Q: What chemical problem does this site on 4a-hydroxytetrahydrobiopterin dehydratase pose for a nanobody?

A: It combines hydrophobic helix surface, charged side chains and an exposed stretch of backbone. A binder has to cover the greasy parts without leaving polar groups buried and unpaired. Nothing here has been made or assayed, so all structures and binding effects are predictions.

Q: The target's sequence is: MLQQLAGWSFVEGEKIIERRYRFPDFAAALAFVNQVGALAESEGHHPDFSFGWGYVTLSLHTHSIGGLHENDFILAARIDALNASR

The starting nanobody is: QVQLVESGGGLAKPGGSLRLSCVATGTFRSMLIVGWYRQAPGKDRELVAEIIGKTRINYADSVKGRFTISRDDAKNAVYLQMSDLKSEDTAVYYCNILLLLPSSSRIAFGKYWGQGTRVTVSS

Folding the sequences together gives this model.
Amino acid sequence: MLQQLAGWSFVEGEKIIERRYRFPDFAAALAFVNQVGALAESEGHHPDFSFGWGYVTLSLHTHSIGGLHENDFILAARIDALNASR
Amino acid sequence: QVQLVESGGGLAKPGGSLRLSCVATGTFRSMLIVGWYRQAPGKDRELVAEIIGKTRINYADSVKGRFTISRDDAKNAVYLQMSDLKSEDTAVYYCNILLLLPSSSRIAFGKYWGQGTRVTVSS
């Protein structure tokens, strides 16, 4: 689906992948954070969140290796699937 | 450009065994999630088994203990060993793979389905 493929970018010299989201208000942003948080807990792998009124930024990397691991890409794809199932 | 080709289906008797294979061809970086789904006549497609990453495996309750999913990254292949087959296992079986695709600046994922391989368990 078009939204899930276009969203994630390499940042920090390809050590992190990041996706930014927009929402109409803070309540919508918080709801998305909670949805992603539940998914991350079930996957055993967690993003860093930055969010506020109308936005969420998700950042993924693997601390133990100081960079990207296959699990970062798997979680990113699973987060994208949340949007597709709406 | 990516194609998934299933094989190994056919006719089996109850209690018998079959081994399904799915080979991914084309250009991609890795197989992130691999899985087998099935669709019986008149029913919705349902998950049978999946491997998330390299080690996390889920099975449908109806096949747990009878079917085994595996993957071979050197051959870009996914397998389903089916044992103790039952009439309710009759369906078209589909391979589904989430791939990490080659991209220079952005992350690209592709979710691909095979054309299906028919399994019939009769008598």

Numbering runs sequentially along each chain, with no antibody scheme. Mutations are always in the nanobody, and the parent is the best design so far. What happens with asparagine in place of Leu32, histidine in place of Arg56 and methionine in place of Ala108?

A: This candidate is expected to be a weaker binder. In the parent, Leu32 in CDR1 rests on the target's Glu70, Phe73 and Ile74, Arg56 in CDR2 forms a salt bridge with target Glu43, and Ala108 in CDR3 only grazes the target. The candidate has no reliable pose, and the three effects cannot be separated.

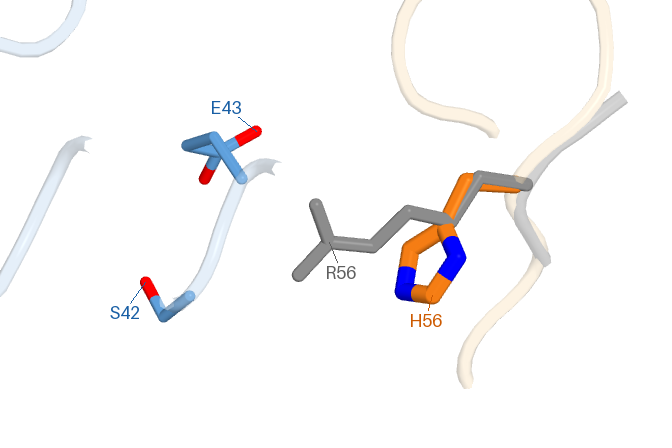
Histidine in place of Arg56, overlaid on the parent's pose near Ser42 and Glu43, with the old side chain gray, the new one orange and target residues blue. Throughout, dashed lines are the polar contacts of just the one model drawn; the description keeps to bonds found in a majority of the models.

Q: What about asparagine in place of Leu32 with glycine in place of Arg106?

A: The modelled interface deteriorates, and placement is uncertain. Asparagine would bring a polar amide to a largely hydrophobic patch, while glycine removes the side chain of a CDR3 residue that hydrogen-bonds to target Ser9. Either could be responsible.

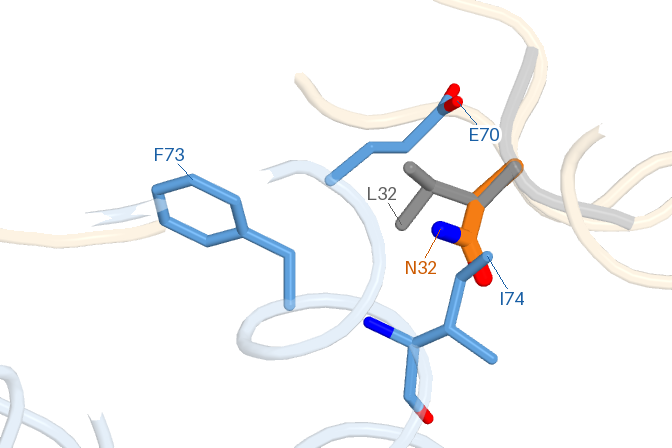
Asparagine in place of Leu32, overlaid on the parent's pose by target Glu70, Phe73 and Ile74.

Q: And glutamate in place of Leu32, tyrosine in place of Arg56 and threonine in place of Phe109?

A: It is predicted to bind more weakly, with no settled orientation. Glutamate may repel target Glu70, and tyrosine cannot keep the salt bridge. Threonine also lacks the CDR3 ring that covers target Phe73, Ala76 and Ala77.

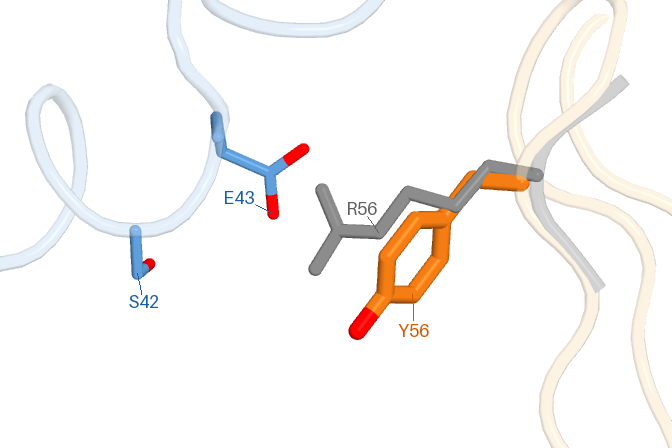
Tyrosine in place of Arg56, overlaid on the parent's pose near target Ser42 and Glu43.

Q: How about lysine in place of Arg56, threonine in place of Ser105 and valine in place of Phe109?

A: A weaker binder is expected, and its pose is doubtful. Lysine keeps the positive charge, and Ser105 in CDR3 has little contact to lose. That makes valine's shorter reach toward the target helix a suspect, though an unproven one.

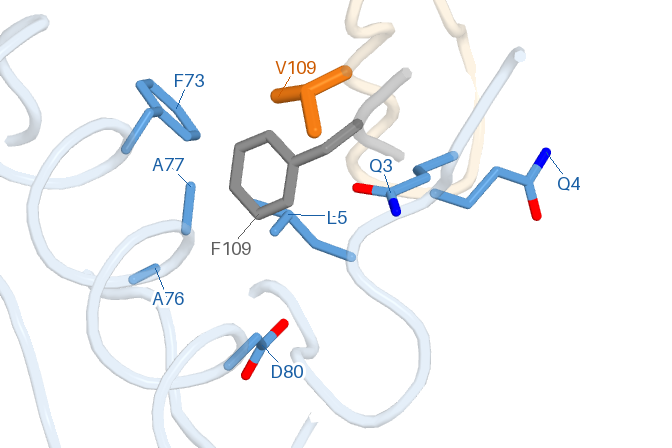
Valine in place of Phe109, with target residues including Phe73, Ala76 and Ala77.

Q: What does proline in place of Leu100 do?

A: On its own, it makes the modelled interface deteriorate. The leucine, in CDR3, lies against target Phe73, whereas the candidate cannot be placed with confidence. Proline may give up that packing, distort the loop, or both.

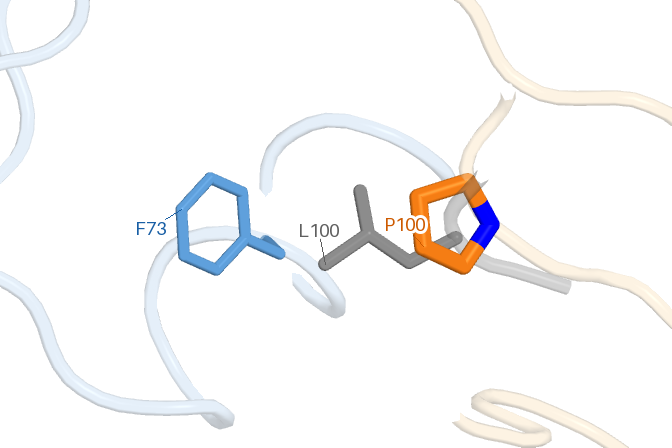
Proline in place of Leu100, with target Phe73.

Q: And serine in place of Arg106 with valine in place of Phe109?

A: The pair is predicted to bind more weakly, without a dependable pose. Both side chains shrink, putting at risk the hydrogen bond to target Ser9 and the cover over target Phe73. Their shares of the loss are unknown.

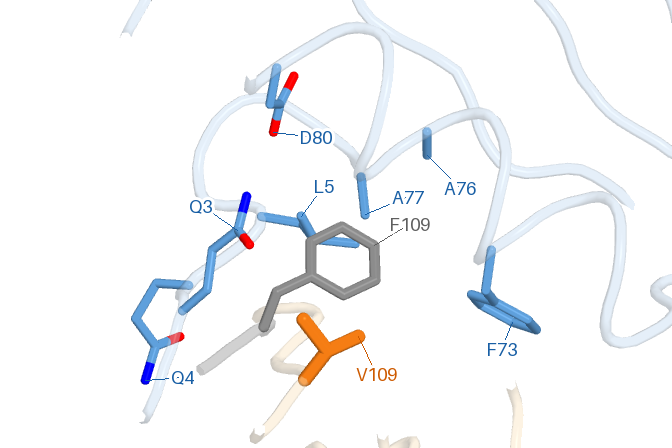
Valine in place of Phe109, with target residues including Leu5, Phe73 and Ala77.

Q: What about glutamate in place of Phe109?

A: The modelled interface deteriorates, leaving no clear binding arrangement. A carboxylate is costly to strip of water, and target Phe73, Ala76 and Ala77 offer it no polar partner. This single mutation suggests that the position needs a hydrophobic side chain.

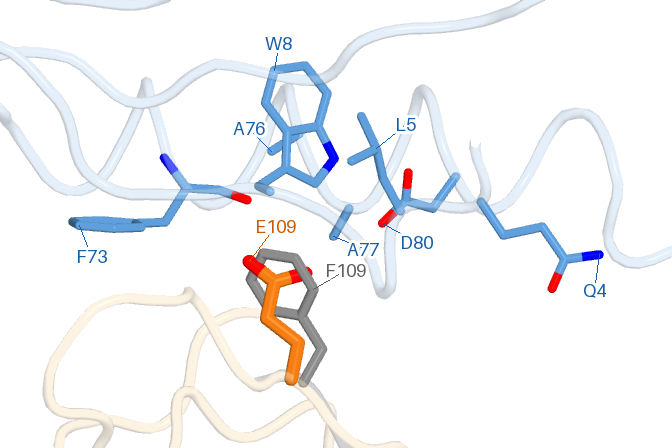
Glutamate in place of Phe109, with target residues including Phe73, Ala77 and Asp80.

Q: And phenylalanine in place of Met31?

A: Predicted binding is about unchanged. Old and new CDR1 side chains alike just brush target Glu70, so the ring apparently finds little to cover. Elsewhere, binder Leu98 loses its packing against target Ala77. The parent stays.

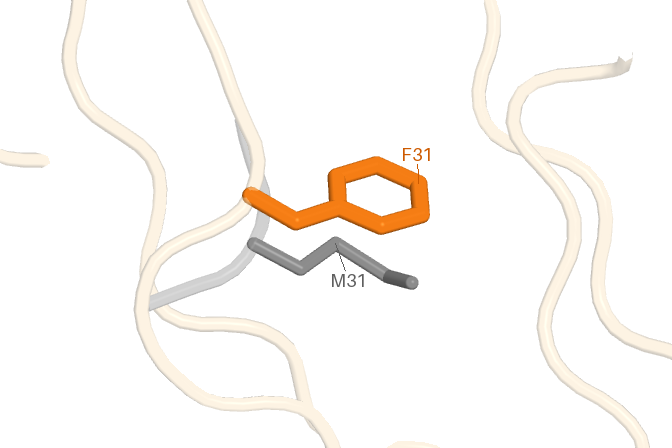
Phenylalanine in place of Met31, with no target residue near enough to draw.

Q: What comes of tyrosine in place of Leu32, lysine in place of Ile52 and valine in place of Ile107?

A: The candidate is expected to be a weaker binder, and its position is unresolved. Tyrosine might crowd the leucine's patch, and lysine puts a charge where CDR2 meets target Ile74. Valine trims a CDR3 residue nestled among target Trp8, Phe10, Ile17 and Phe73.

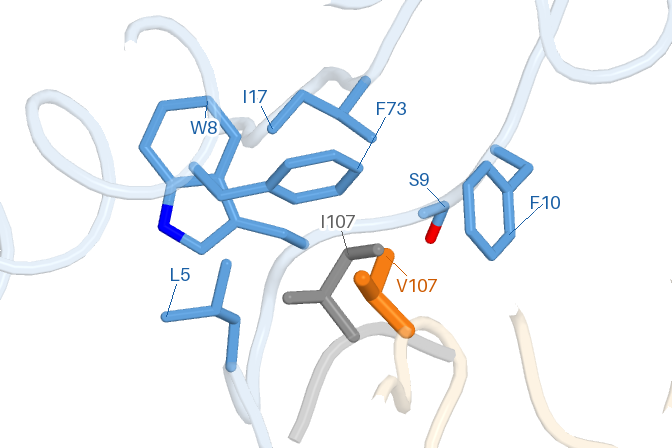
Valine in place of Ile107, with target residues including Trp8, Phe10, Ile17 and Phe73.

Q: And valine in place of Ile107 alone?

A: It is predicted to bind more tightly and becomes the parent. Valine keeps the same hydrophobic neighbors and the backbone hydrogen bond to target Trp8, while binder Leu98 eases off target Ala77. The smaller side chain may fit more comfortably, but the contacts do not explain the gain. The previous candidate's loss probably involves its other mutations.

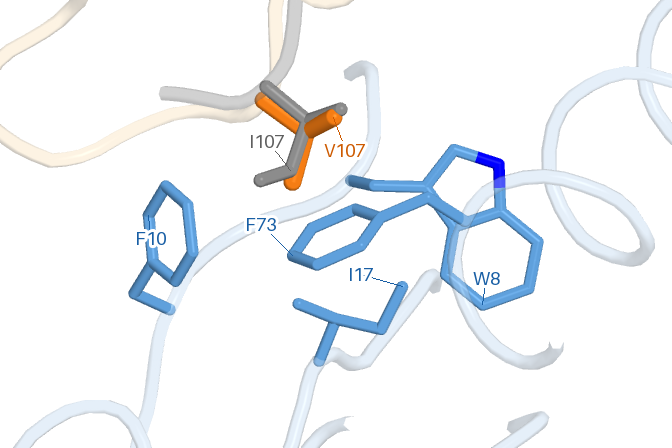
Valine in place of Ile107, among target Trp8, Phe10, Ile17 and Phe73.

Q: What about glutamine in place of Ser105 and lysine in place of Arg106?

A: The modelled interface improves, and both are carried forward. Glutamine preserves the backbone hydrogen bond that serine makes to target Phe10 in the parent. Lysine still hydrogen-bonds to target Ser9 and now packs against it too. A closer fit along this strand may help, although neither mutation is tried alone.

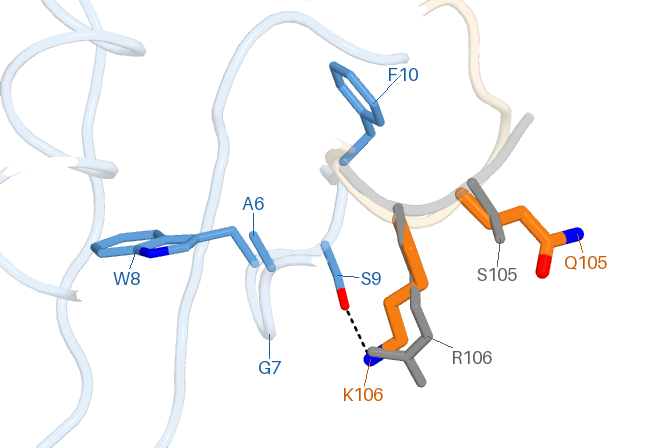
Glutamine in place of Ser105 and lysine in place of Arg106, beside target Trp8, Ser9 and Phe10.

Q: And threonine in place of Gly53, histidine in place of Arg56 and arginine in place of Tyr112?

A: This is expected to be a stronger binder, and all three pass to the new parent. Threonine in CDR2 packs against target Ile74, which glycine hardly reaches. Histidine trades the salt bridge with target Glu43 for a hydrogen bond, and may relieve repulsion between the old arginine and target Arg78. At CDR3 position 112, a glancing contact gives way to none that persists.

Binder Ile33 also gains packing on target Ile74, and binder Ile52 on target Arg78, while binder Lys54 loses its salt bridge to target Glu70. Better packing seems to outweigh the lost ion pairs, but the credit belongs to the set.

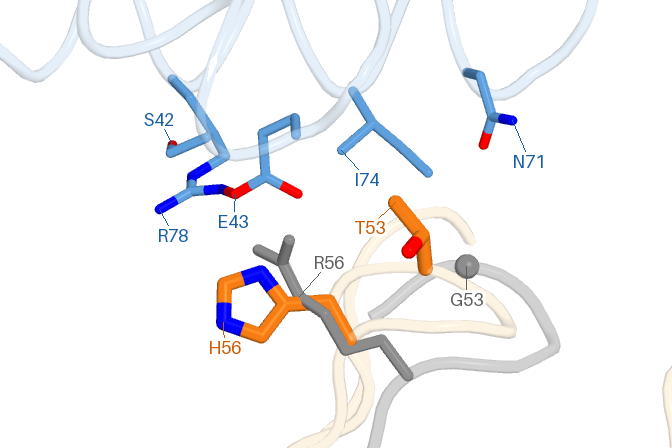
Threonine in place of Gly53 and histidine in place of Arg56, with target residues including Glu43, Ile74 and Arg78.

Q: What does isoleucine in place of Gln105 do?

A: The modelled interface is about as good as before, so glutamine stays. Both residues hydrogen-bond to target Phe10 through the backbone, which may be why the side chain matters little.

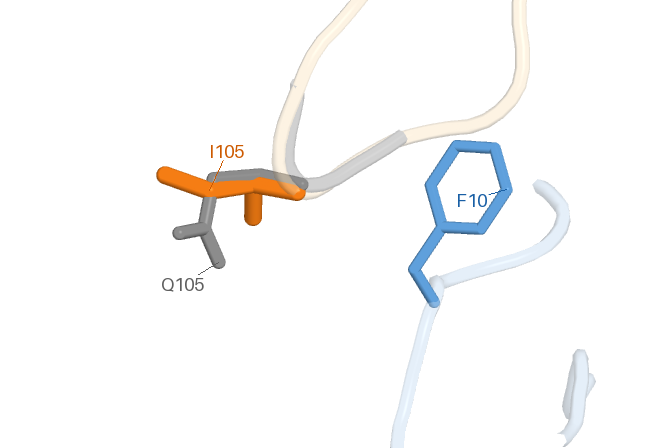
Isoleucine in place of Gln105, beside target Phe10.

Q: How about proline in place of Ile52, isoleucine in place of Leu98 and leucine in place of Phe109?

A: Together they are predicted to bind far more weakly. Proline still meets target Arg78, and CDR3 position 98 remains marginal. However, Leu109 holds only target Ala77, losing Phe73, and binder Thr53 comes away from target Ile74. The missing ring and a proline-induced shift of CDR2 are both plausible causes.

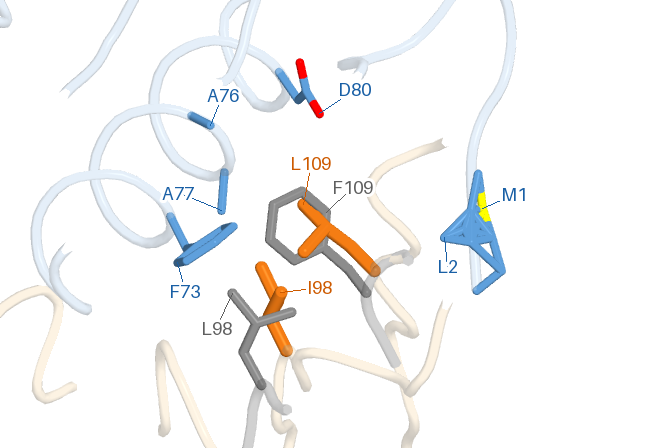
Isoleucine in place of Leu98 and leucine in place of Phe109, with target residues including Phe73 and Ala77.

Q: And methionine in place of Arg29 with glutamate in place of Leu32?

A: The modelled interface deteriorates sharply, and no trustworthy pose emerges. Arg29 in CDR1 only skims target Phe10. Glutamate seems the likelier cause, since it would replace hydrophobic packing with a negative charge beside target Glu70.

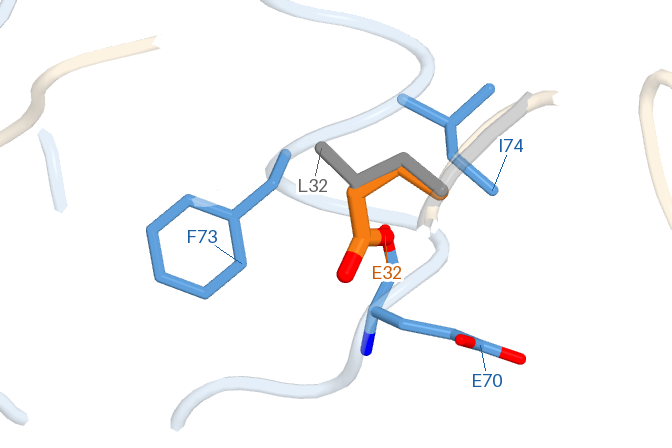
Glutamate in place of Leu32, overlaid on the parent's pose by target Glu70, Phe73 and Ile74.

Q: What about lysine in place of Leu32 and phenylalanine in place of Leu100?

A: A much weaker binder is expected, with its placement in doubt. Both leucines lean on target Phe73. Lysine could in principle pair with target Glu70, but it suits the hydrophobic neighbors poorly, and the new ring may be too bulky.

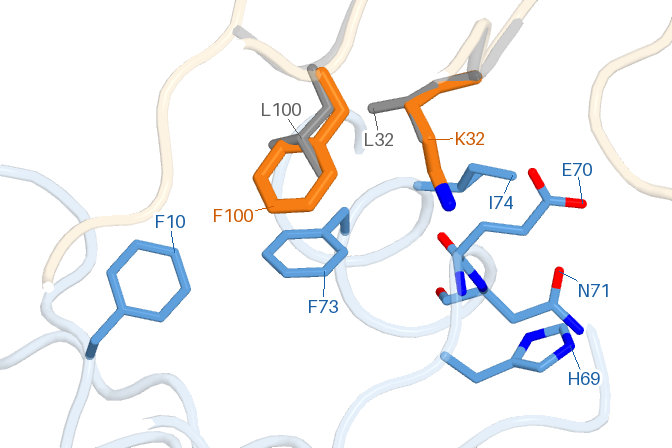
Lysine in place of Leu32 and phenylalanine in place of Leu100, overlaid on the parent's pose near target Glu70, Phe73 and Ile74.

Q: And phenylalanine in place of Arg29 with proline in place of Ser103?

A: This candidate is predicted to bind much more weakly and has no convincing pose. Both original residues make only faint contact with target Phe10, so the contacts leave the loss unexplained. Proline in CDR3 might alter the loop's shape.

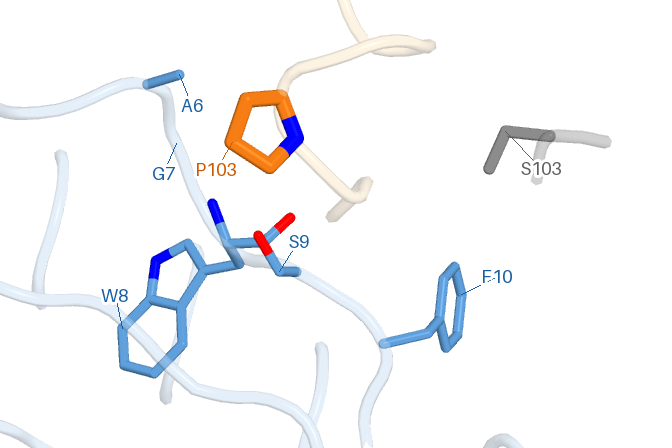
Proline in place of Ser103, overlaid on the parent's pose near target Trp8, Ser9 and Phe10.

Q: Which design comes out best?

A: The one carrying Thr53, His56, Gln105, Lys106, Val107 and Arg112. It has a confidently modelled interface and is expected to be a far stronger binder than the starting nanobody.

Its sequence is: QVQLVESGGGLAKPGGSLRLSCVATGTFRSMLIVGWYRQAPGKDRELVAEIITKTHINYADSVKGRFTISRDDAKNAVYLQMSDLKSEDTAVYYCNILLLLPSSQKVAFGKRWGQGTRVTVSS

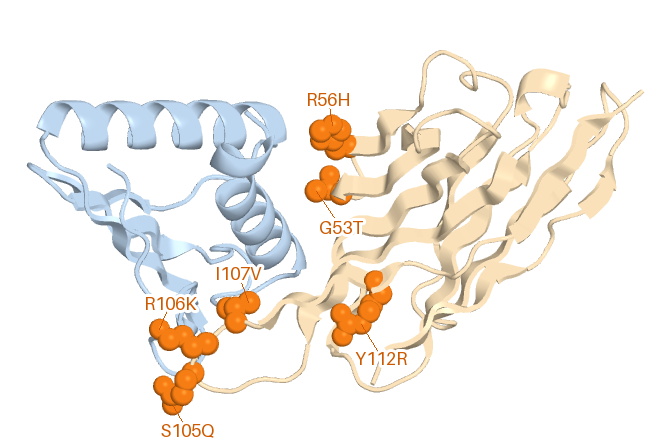
The final complex, with the target pale blue, the binder pale orange and side chains that differ from the start as orange spheres.

Q: What does this target want from a binder?

A: The predictions favor hydrophobic cover around target Phe73, supplied by binder Leu32, Leu100, Val107 and Phe109, with valine preferred to isoleucine at 107. Binder positions 105 and 107 hydrogen-bond through the backbone to target Phe10 and Trp8, and 105 accepts polar or hydrophobic side chains. Between them, Lys106 engages target Ser9. Binder Ile33 and Thr53 cover target Ile74, Ile52 rests on target Arg78, and His56 offers target Glu43 a hydrogen bond.

The predictions argue against glutamate at binder position 109 and proline at 100. Every candidate that replaces Leu32 or shrinks Phe109 also fares worse, though mostly with other mutations present. Salt bridges appear negotiable here, and the packing around target Phe73 much less so.